A phenylalanine on a helix near the target's C-terminus sits in the middle of this binding site, with a tyrosine beside it and acidic side chains on either flank. The target is a hydrogenase maturation protease from Carboxydocella, possibly a single domain of it, and the binder is a 91-residue minibinder. Every structure and every verdict on binding here is computed, not measured.

Target: MAKPVVLGLGNPLYRDEGIGIHLLQRLRQSGLASQIKLVDGGTGGLSLLPVIETAAQLLIIDAVNWDKPPGTVGLFSYEQLIQLARPRLSPHQVALADLLALACWRGKLPPDLVLLGIQPADIRPGLELSPQVKAAIPVALEQVYDIIAFYFGAGWHC

Starting binder: MEELIKKILDALKKGDKEGLSKLIYDQFDKLRKAGDPDASQKMFYLYLDVKKEMRKLGFSAKDFKELAKAFRANYRQYKKDVKEDKKKKKQ

Backbone model:
Amino acid sequence: MAKPVVLGLGNPLYRDEGIGIHLLQRLRQSGLASQIKLVDGGTGGLSLLPVIETAAQLLIIDAVNWDKPPGTVGLFSYEQLIQLARPRLSPHQVALADLLALACWRGKLPPDLVLLGIQPADIRPGLELSPQVKAAIPVALEQVYDIIAFYFGAGWHC
Amino acid sequence: MEELIKKILDALKKGDKEGLSKLIYDQFDKLRKAGDPDASQKMFYLYLDVKKEMRKLGFSAKDFKELAKAFRANYRQYKKDVKEDKKKKKQ
């Protein structure tokens, strides 16, 4: 059985747009690191298609604008993601949705696919997360652990 | 949903693994038969809500492991049941 894949997306040069990458770094240093495959997907593109199509169990972590208070952490299925209003999505989120749709059309969408989205406060150029998104990191990490346990069944330490 | 949480907590206190599994299975099955497209997500949030109550009440690490096992097993069964439903529509 292949390890669950955790794919972090975003651009750490644009403040909260880098939250997926920041969370990957925290996961690399966690007790989960040996039980999951961590992939830094950056801002994506077609090169992510093999990662998506070969994963049996895939968690995607990214900043998602779905009109919630900044720092809100939420779960999305593939179906929920494609129903989000496209004008609210960043360019890389539109690209992700299109890429997932392509995988789906090819019959290779992972059977266990979950996206963890964090509502951004500030996506201007800069290396630091906004206070609201930085404050969401503990909650987001806890939900990653719970997602792995509930959806993927990977063992974990407690 | 609060009544279900209380029943789950009671089953954990009693060590009633079969009762725990049945409570979770029945809720998954109810959502599946209703055709709820968000069933898995709703059950994930139920799992989190039960964990929150268990922390307040001081349940053991063993109890948390039993809860996780029960939800995971029933999530897998739910996925199988959905797949079987799709096969029956094709026949």

The binder faces that phenylalanine, the target's Phe150, with helices 3 and 4. Each variant is made from the baseline, the best design so far, and compared with it.

Q: Phe71Tyr and Arg76Met both alter binder helix 4, where Phe71 rests on target Phe150 and Arg76 has no lasting contact. Predicted gain, loss, or wash?

A: A large loss. No reliable pose emerges. A hydroxyl may fit poorly beside Phe150, or losing the arginine may matter, but the edits cannot be separated.

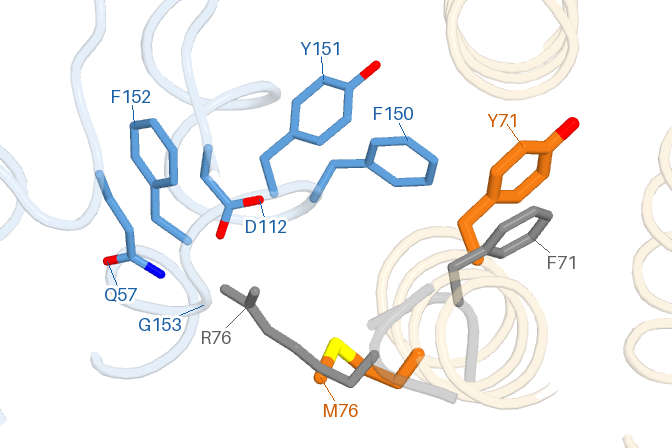
Phe71Tyr and Arg76Met near target Asp112, Phe150 and Tyr151, with old side chains gray, new ones orange and target residues blue. Only one of the repeated predictions is pictured each time, with dashes for its possible hydrogen bonds; the text counts only contacts that most of the models share.

Q: Ser40Ala changes a helix 3 residue that grazes target Phe150 and Tyr151. Does the predicted binder get better or worse?

A: Neither; it stays comparable. Alanine brushes the same rings, suggesting that the serine hydroxyl adds little.

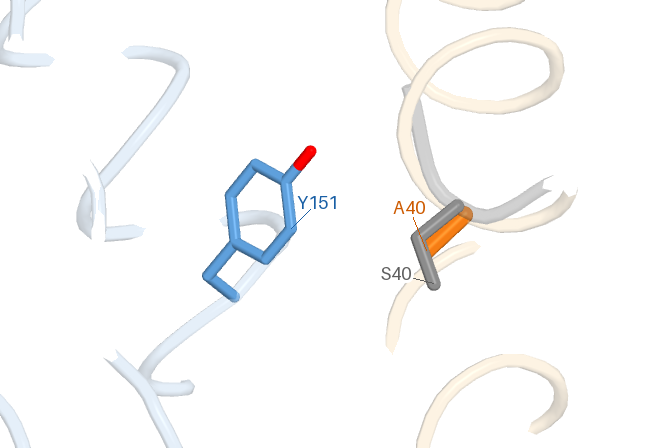
Ser40Ala beside target Tyr151.

Q: Consider Ser40Val with Tyr45Pro, both in helix 3. Ser40 skims target Phe150 and Tyr151, and Tyr45 skims target Leu75. Do the edits raise, lower, or preserve predicted binding?

A: They lower it sharply, leaving no trustworthy pose. Proline can disrupt a helix and branched valine may crowd the site, so either could be responsible.

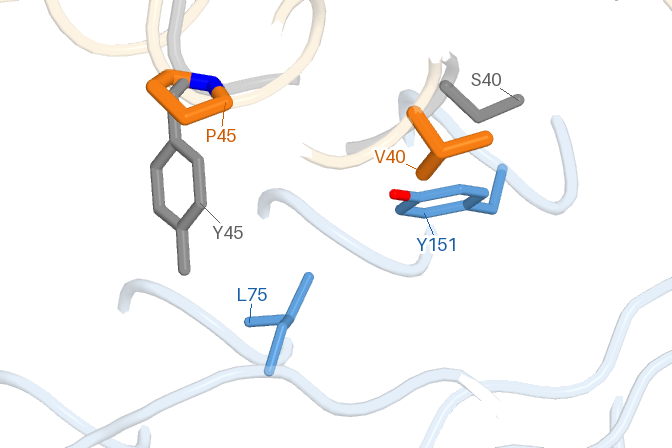
Ser40Val and Tyr45Pro laid onto the earlier pose, near target Leu75 and Tyr151.

Q: Arg55Asn replaces a helix 3 arginine that forms a salt bridge with target Glu142. Is an improvement on the baseline predicted?

A: No, it is roughly equal. Asparagine makes no steady contact, so the bridge seems dispensable, perhaps because water competes for charges at the rim.

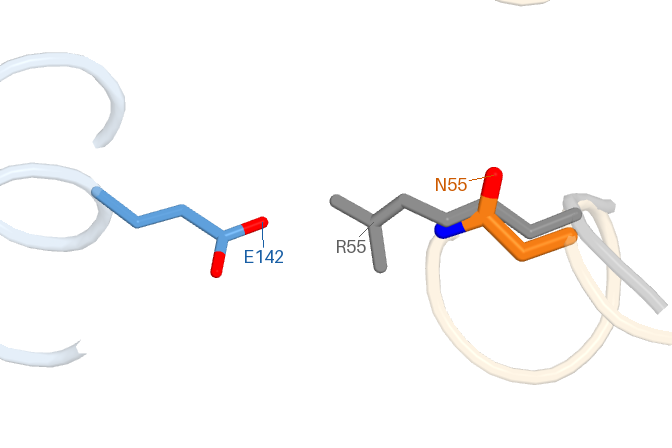
Arg55Asn near target Glu142.

Q: A quick check on Lys65Leu, in helix 4, where the lysine just reaches target Cys158: gain, loss, or wash in predicted binding?

A: Gain, and this becomes the baseline. Leu65 packs against target Trp156, and binder Lys69 now does too. A compact nonpolar side chain probably suits the tryptophan's broad ring, extending the interface onto this loop.

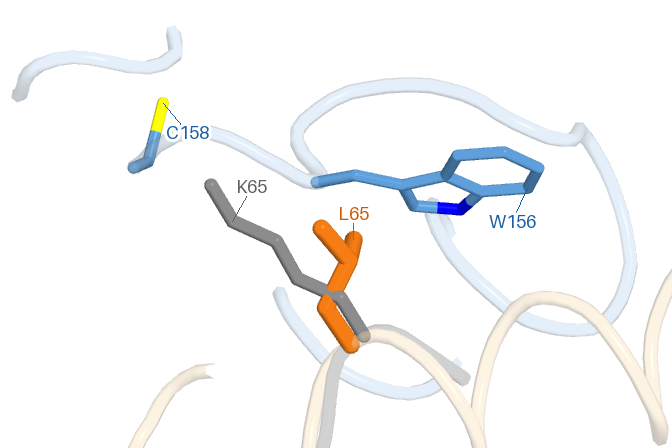
Lys65Leu with target Trp156 and Cys158.

Q: Ser40Gly removes the helix 3 side chain that lightly touches target Phe150 and Tyr151. Should we expect a better or a worse binder?

A: A worse one, by prediction. Glycine keeps the same faint contacts, so they do not explain the drop. Its flexibility might loosen the helix, though that is a guess.

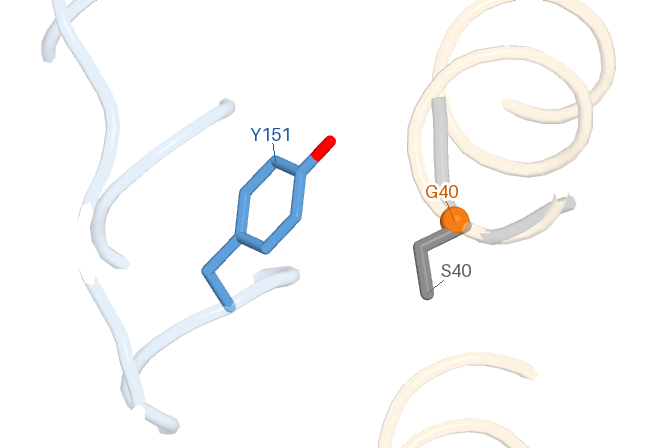
Ser40Gly next to target Tyr151.

Q: Consider Tyr47Lys, at a helix 3 tyrosine lying against target Asp146 and Phe150. Does modelled binding rise, fall, or hold?

A: It falls a long way. The binder adopts a different pose, with no steady target contact for Lys47. Although lysine could in principle pair with Asp146, a ring against Phe150 appears to be worth more.

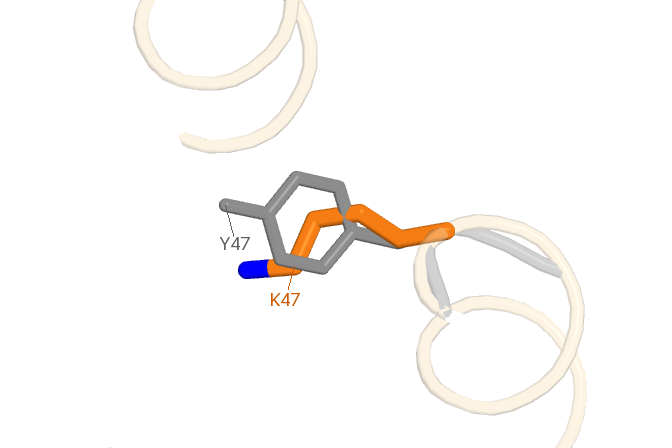
Tyr47Lys, with the old binder laid onto the new pose and no target residue close enough to draw.

Q: Tyr75Val edits binder helix 4, where the tyrosine hydrogen-bonds to target Asp112 and packs on Phe150 and Tyr151. Is this variant predicted to beat the baseline?

A: No, it is a big step backward. Valine only grazes Phe150. Binder Lys51 gains a salt bridge to target Glu142, but binder Leu48 and Leu65 lose their packing on Asp146 and Trp156, and binder Arg72 loses its hydrogen bond to the Tyr151 backbone. Tyrosine's reach and hydroxyl likely help seat the whole binder.

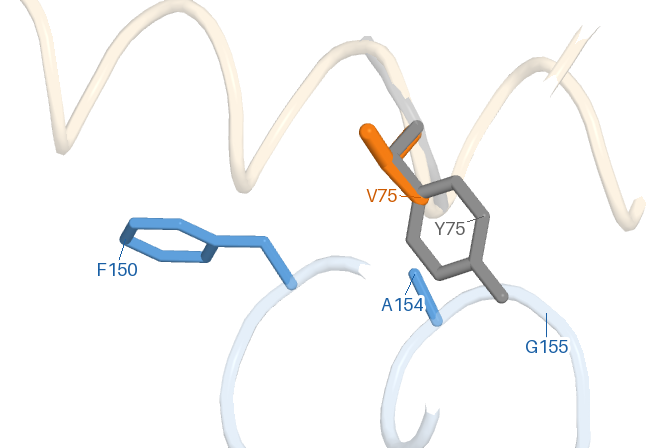
Tyr75Val near target Phe150, Ala154 and Gly155, with the old binder laid onto the new pose.

Q: Now Lys79Phe. This helix 4 lysine hydrogen-bonds to the backbone of target Pro111 and forms a salt bridge with Asp112. Predicted gain, loss, or wash?

A: A heavy loss. Phenylalanine hardly touches either residue, and binder Arg72 gives up contacts with target Tyr151 and Phe152. A carbonyl and a carboxylate presumably favor a positively charged hydrogen-bond donor over a nonpolar ring.

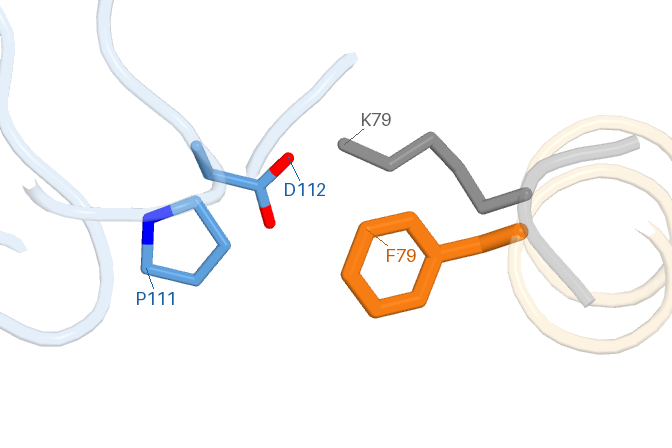
Lys79Phe beside target Pro111 and Asp112.

Q: Leu48Asn comes together with Tyr75Val. Helix 3's Leu48 leans on target Gln143 and Asp146, while binder Tyr75 engages Asp112, Phe150 and Tyr151. Is the computed result a better or a worse binder?

A: A much worse binder, with no dependable pose. Tyr75Val alone already brings a large predicted loss, so this says little about Leu48Asn.

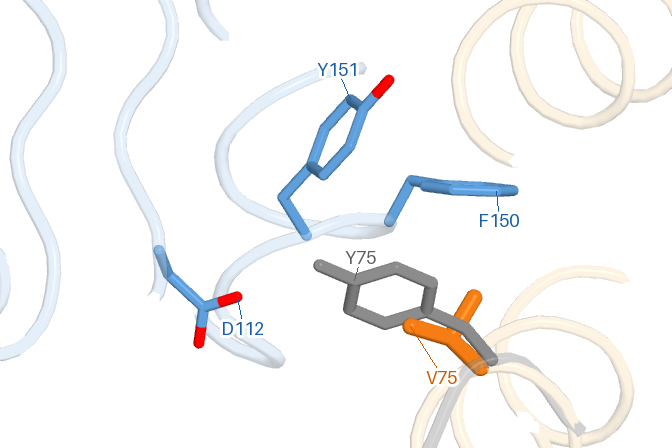
Tyr75Val laid onto the earlier pose, among target Asp112, Phe150 and Tyr151.

Q: Consider Phe44Leu. This helix 3 ring nestles among target Leu75, Asp146, Ile147, Phe150 and Tyr151. Does the edit raise, lower, or preserve predicted binding?

A: It lowers it greatly, and the binder's placement becomes uncertain. Leucine is nonpolar too, but probably lacks the size and flat face to fill this hollow.

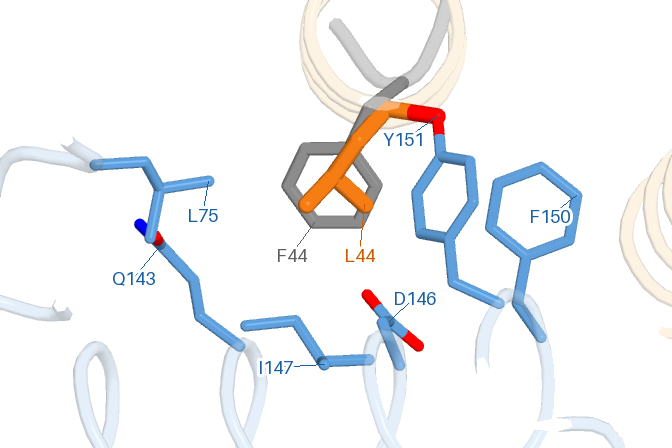
Phe44Leu surrounded by target Leu75, Asp146, Ile147, Phe150 and Tyr151.

Q: Phe44Val swaps the same ring, in its hollow beside target Ile147 and Phe150, for a branched side chain. Is that predicted to be an improvement?

A: No, a major step backward, again without a credible pose. Valine is smaller still, which fits the idea that hydrophobicity alone is insufficient here.

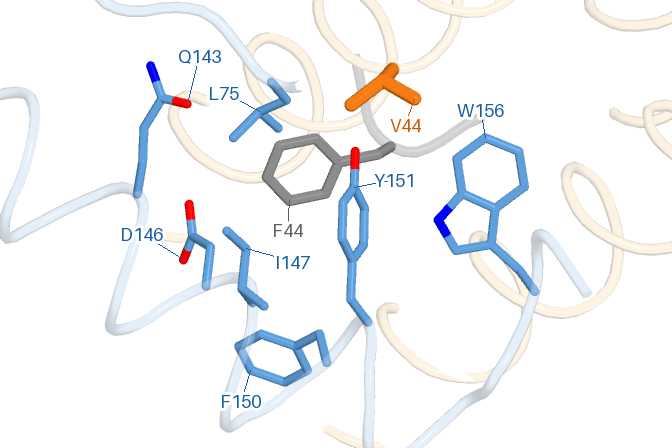
Phe44Val among target Leu75, Asp146, Ile147, Phe150 and Tyr151.

Q: Ala61Lys and Ala68Ile replace helix 4 alanines, neither in regular contact with the target. Gain, loss, or wash in the prediction?

A: Gain, and both edits join the baseline. Ile68 packs on target Ala149, Phe150 and Trp156, while Lys61 stays clear of the interface. Filling the space between those aromatic residues is a plausible reason, though neither edit is tested alone.

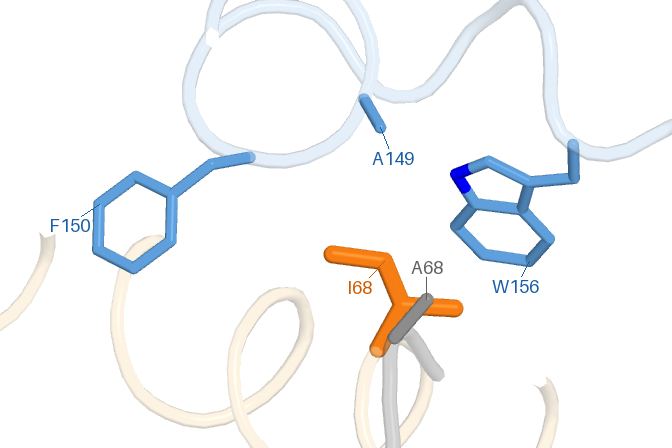
Ala68Ile with target Ala149, Phe150 and Trp156.

Q: Phe44Leu is applied to this baseline, where the helix 3 ring still contacts target Leu75, Asp146, Ile147, Phe150 and Tyr151. Better or worse predicted binder?

A: Far worse, and no convincing pose is found. The added packing on helix 4 apparently cannot make up for the missing ring.

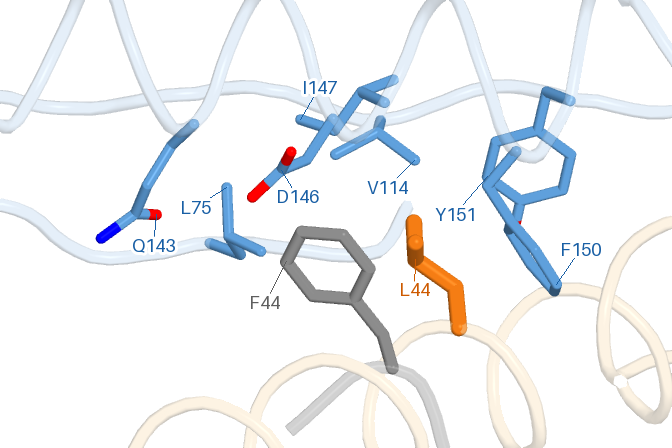
Phe44Leu amid target Leu75, Val114, Ile147, Phe150 and Tyr151.

Q: Consider Lys90Gly, at the far end of helix 4, where the lysine has no stable target contact. Is computed binding raised, lowered, or preserved?

A: Preserved. Glycine makes no contact either, and flexibility so near the chain's end probably costs little.

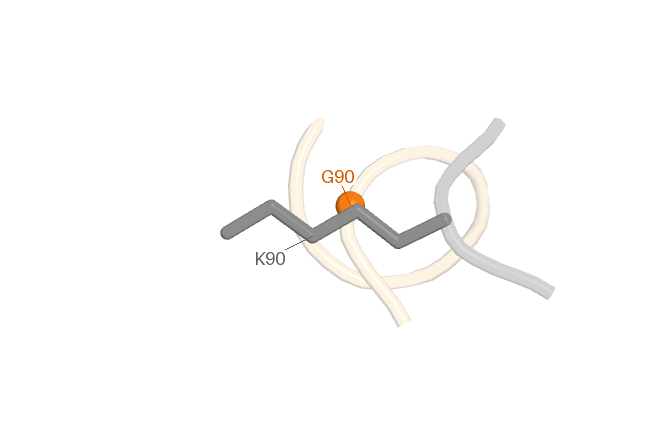
Lys90Gly, with no target residue near enough to draw.

Q: Ser40Gly is made on the present baseline, whose helix 3 serine still grazes target Phe150 and Tyr151. Is an improvement predicted?

A: No, it is about equal, with the same light contacts. The earlier drop does not recur, so any glycine penalty is uncertain or depends on the surrounding design.

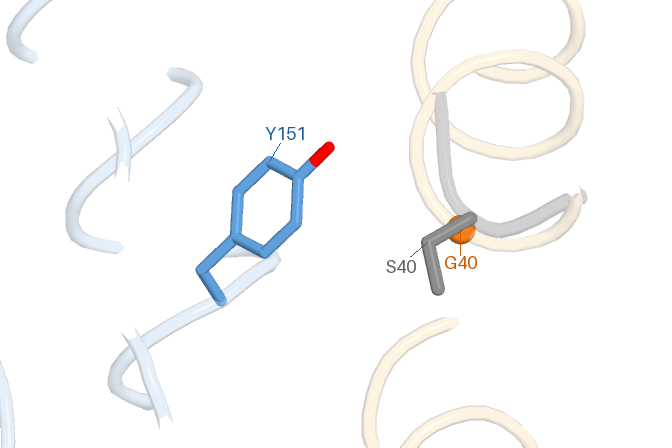
Ser40Gly alongside target Tyr151.

Q: A quick check on Lys69Arg, where the helix 4 lysine lies against target Trp156: predicted gain, loss, or wash?

A: Wash. Arginine packs on Trp156 as well. Both side chains are long and positive, and either seems able to lie along the ring.

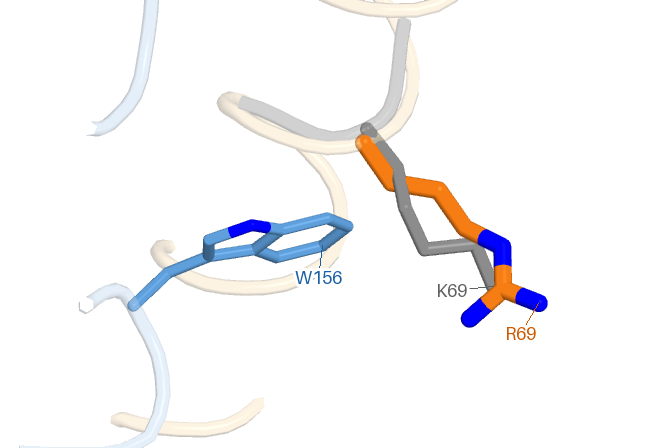
Lys69Arg against target Trp156.

Q: Arg72His changes a helix 4 arginine that hydrogen-bonds to the backbone of target Tyr151 and Phe152 and packs on Phe152, Gly153 and Trp156. Does it give a better or a worse predicted binder?

A: A better binder, and the edit is kept. His72 retains the packing but hydrogen-bonds to the Phe150 backbone instead, and binder Arg76 gains a salt bridge with target Asp112. The compact ring may fit the end of the target helix more closely, and the new bridge may help too.

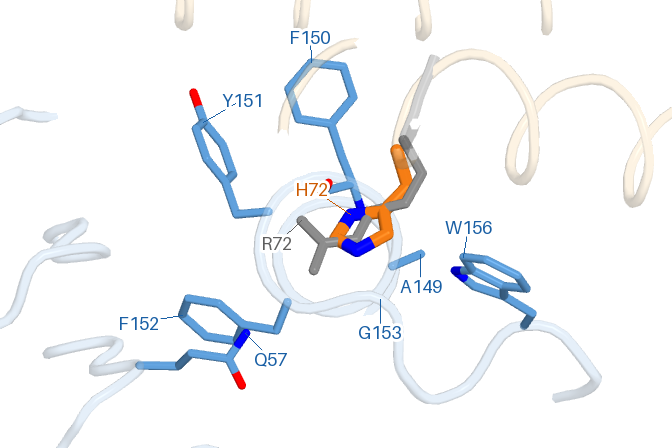
Arg72His near target Phe150, Tyr151, Phe152, Gly153 and Trp156.

The best design overall carries Ala61Lys, Lys65Leu, Ala68Ile and Arg72His. It is predicted to bind far better than the start, and its interface is modelled with confidence.

Final binder: MEELIKKILDALKKGDKEGLSKLIYDQFDKLRKAGDPDASQKMFYLYLDVKKEMRKLGFSKKDFLELIKAFHANYRQYKKDVKEDKKKKKQ

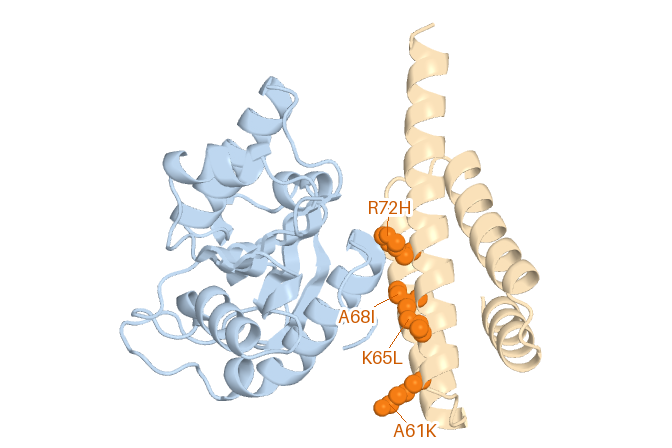
The whole final complex, with the target pale blue, the binder pale orange and side chains that differ from the start as orange spheres.

The predictions favor aromatic packing around the target's Phe150. Binder position 44 wants phenylalanine in the hollow by target Leu75, Ile147 and Tyr151. Position 47 favors tyrosine against Phe150, and position 75 a tyrosine that also reaches target Asp112. Binder Phe71 shares this core, though it is never edited alone.

Toward target Trp156, the predictions favor leucine at binder position 65, histidine at 72 and probably isoleucine at 68, with lysine or arginine equally suitable at 69. Around target Pro111 and Asp112 they favor positive charge, supplied by binder Lys79 and joined by Arg76. Binder Asp38 and Gln41 hydrogen-bond to target Gln80, and binder Lys51 pairs with Asp146, but their importance is untested.

Binder positions 55 and 90 tolerate the edits tried, and position 40 accepts serine or alanine, with mixed results for glycine. The predictions argue against trading the core rings for aliphatic or charged side chains, against a nonpolar ring at position 79 and, less certainly, against proline within helix 3.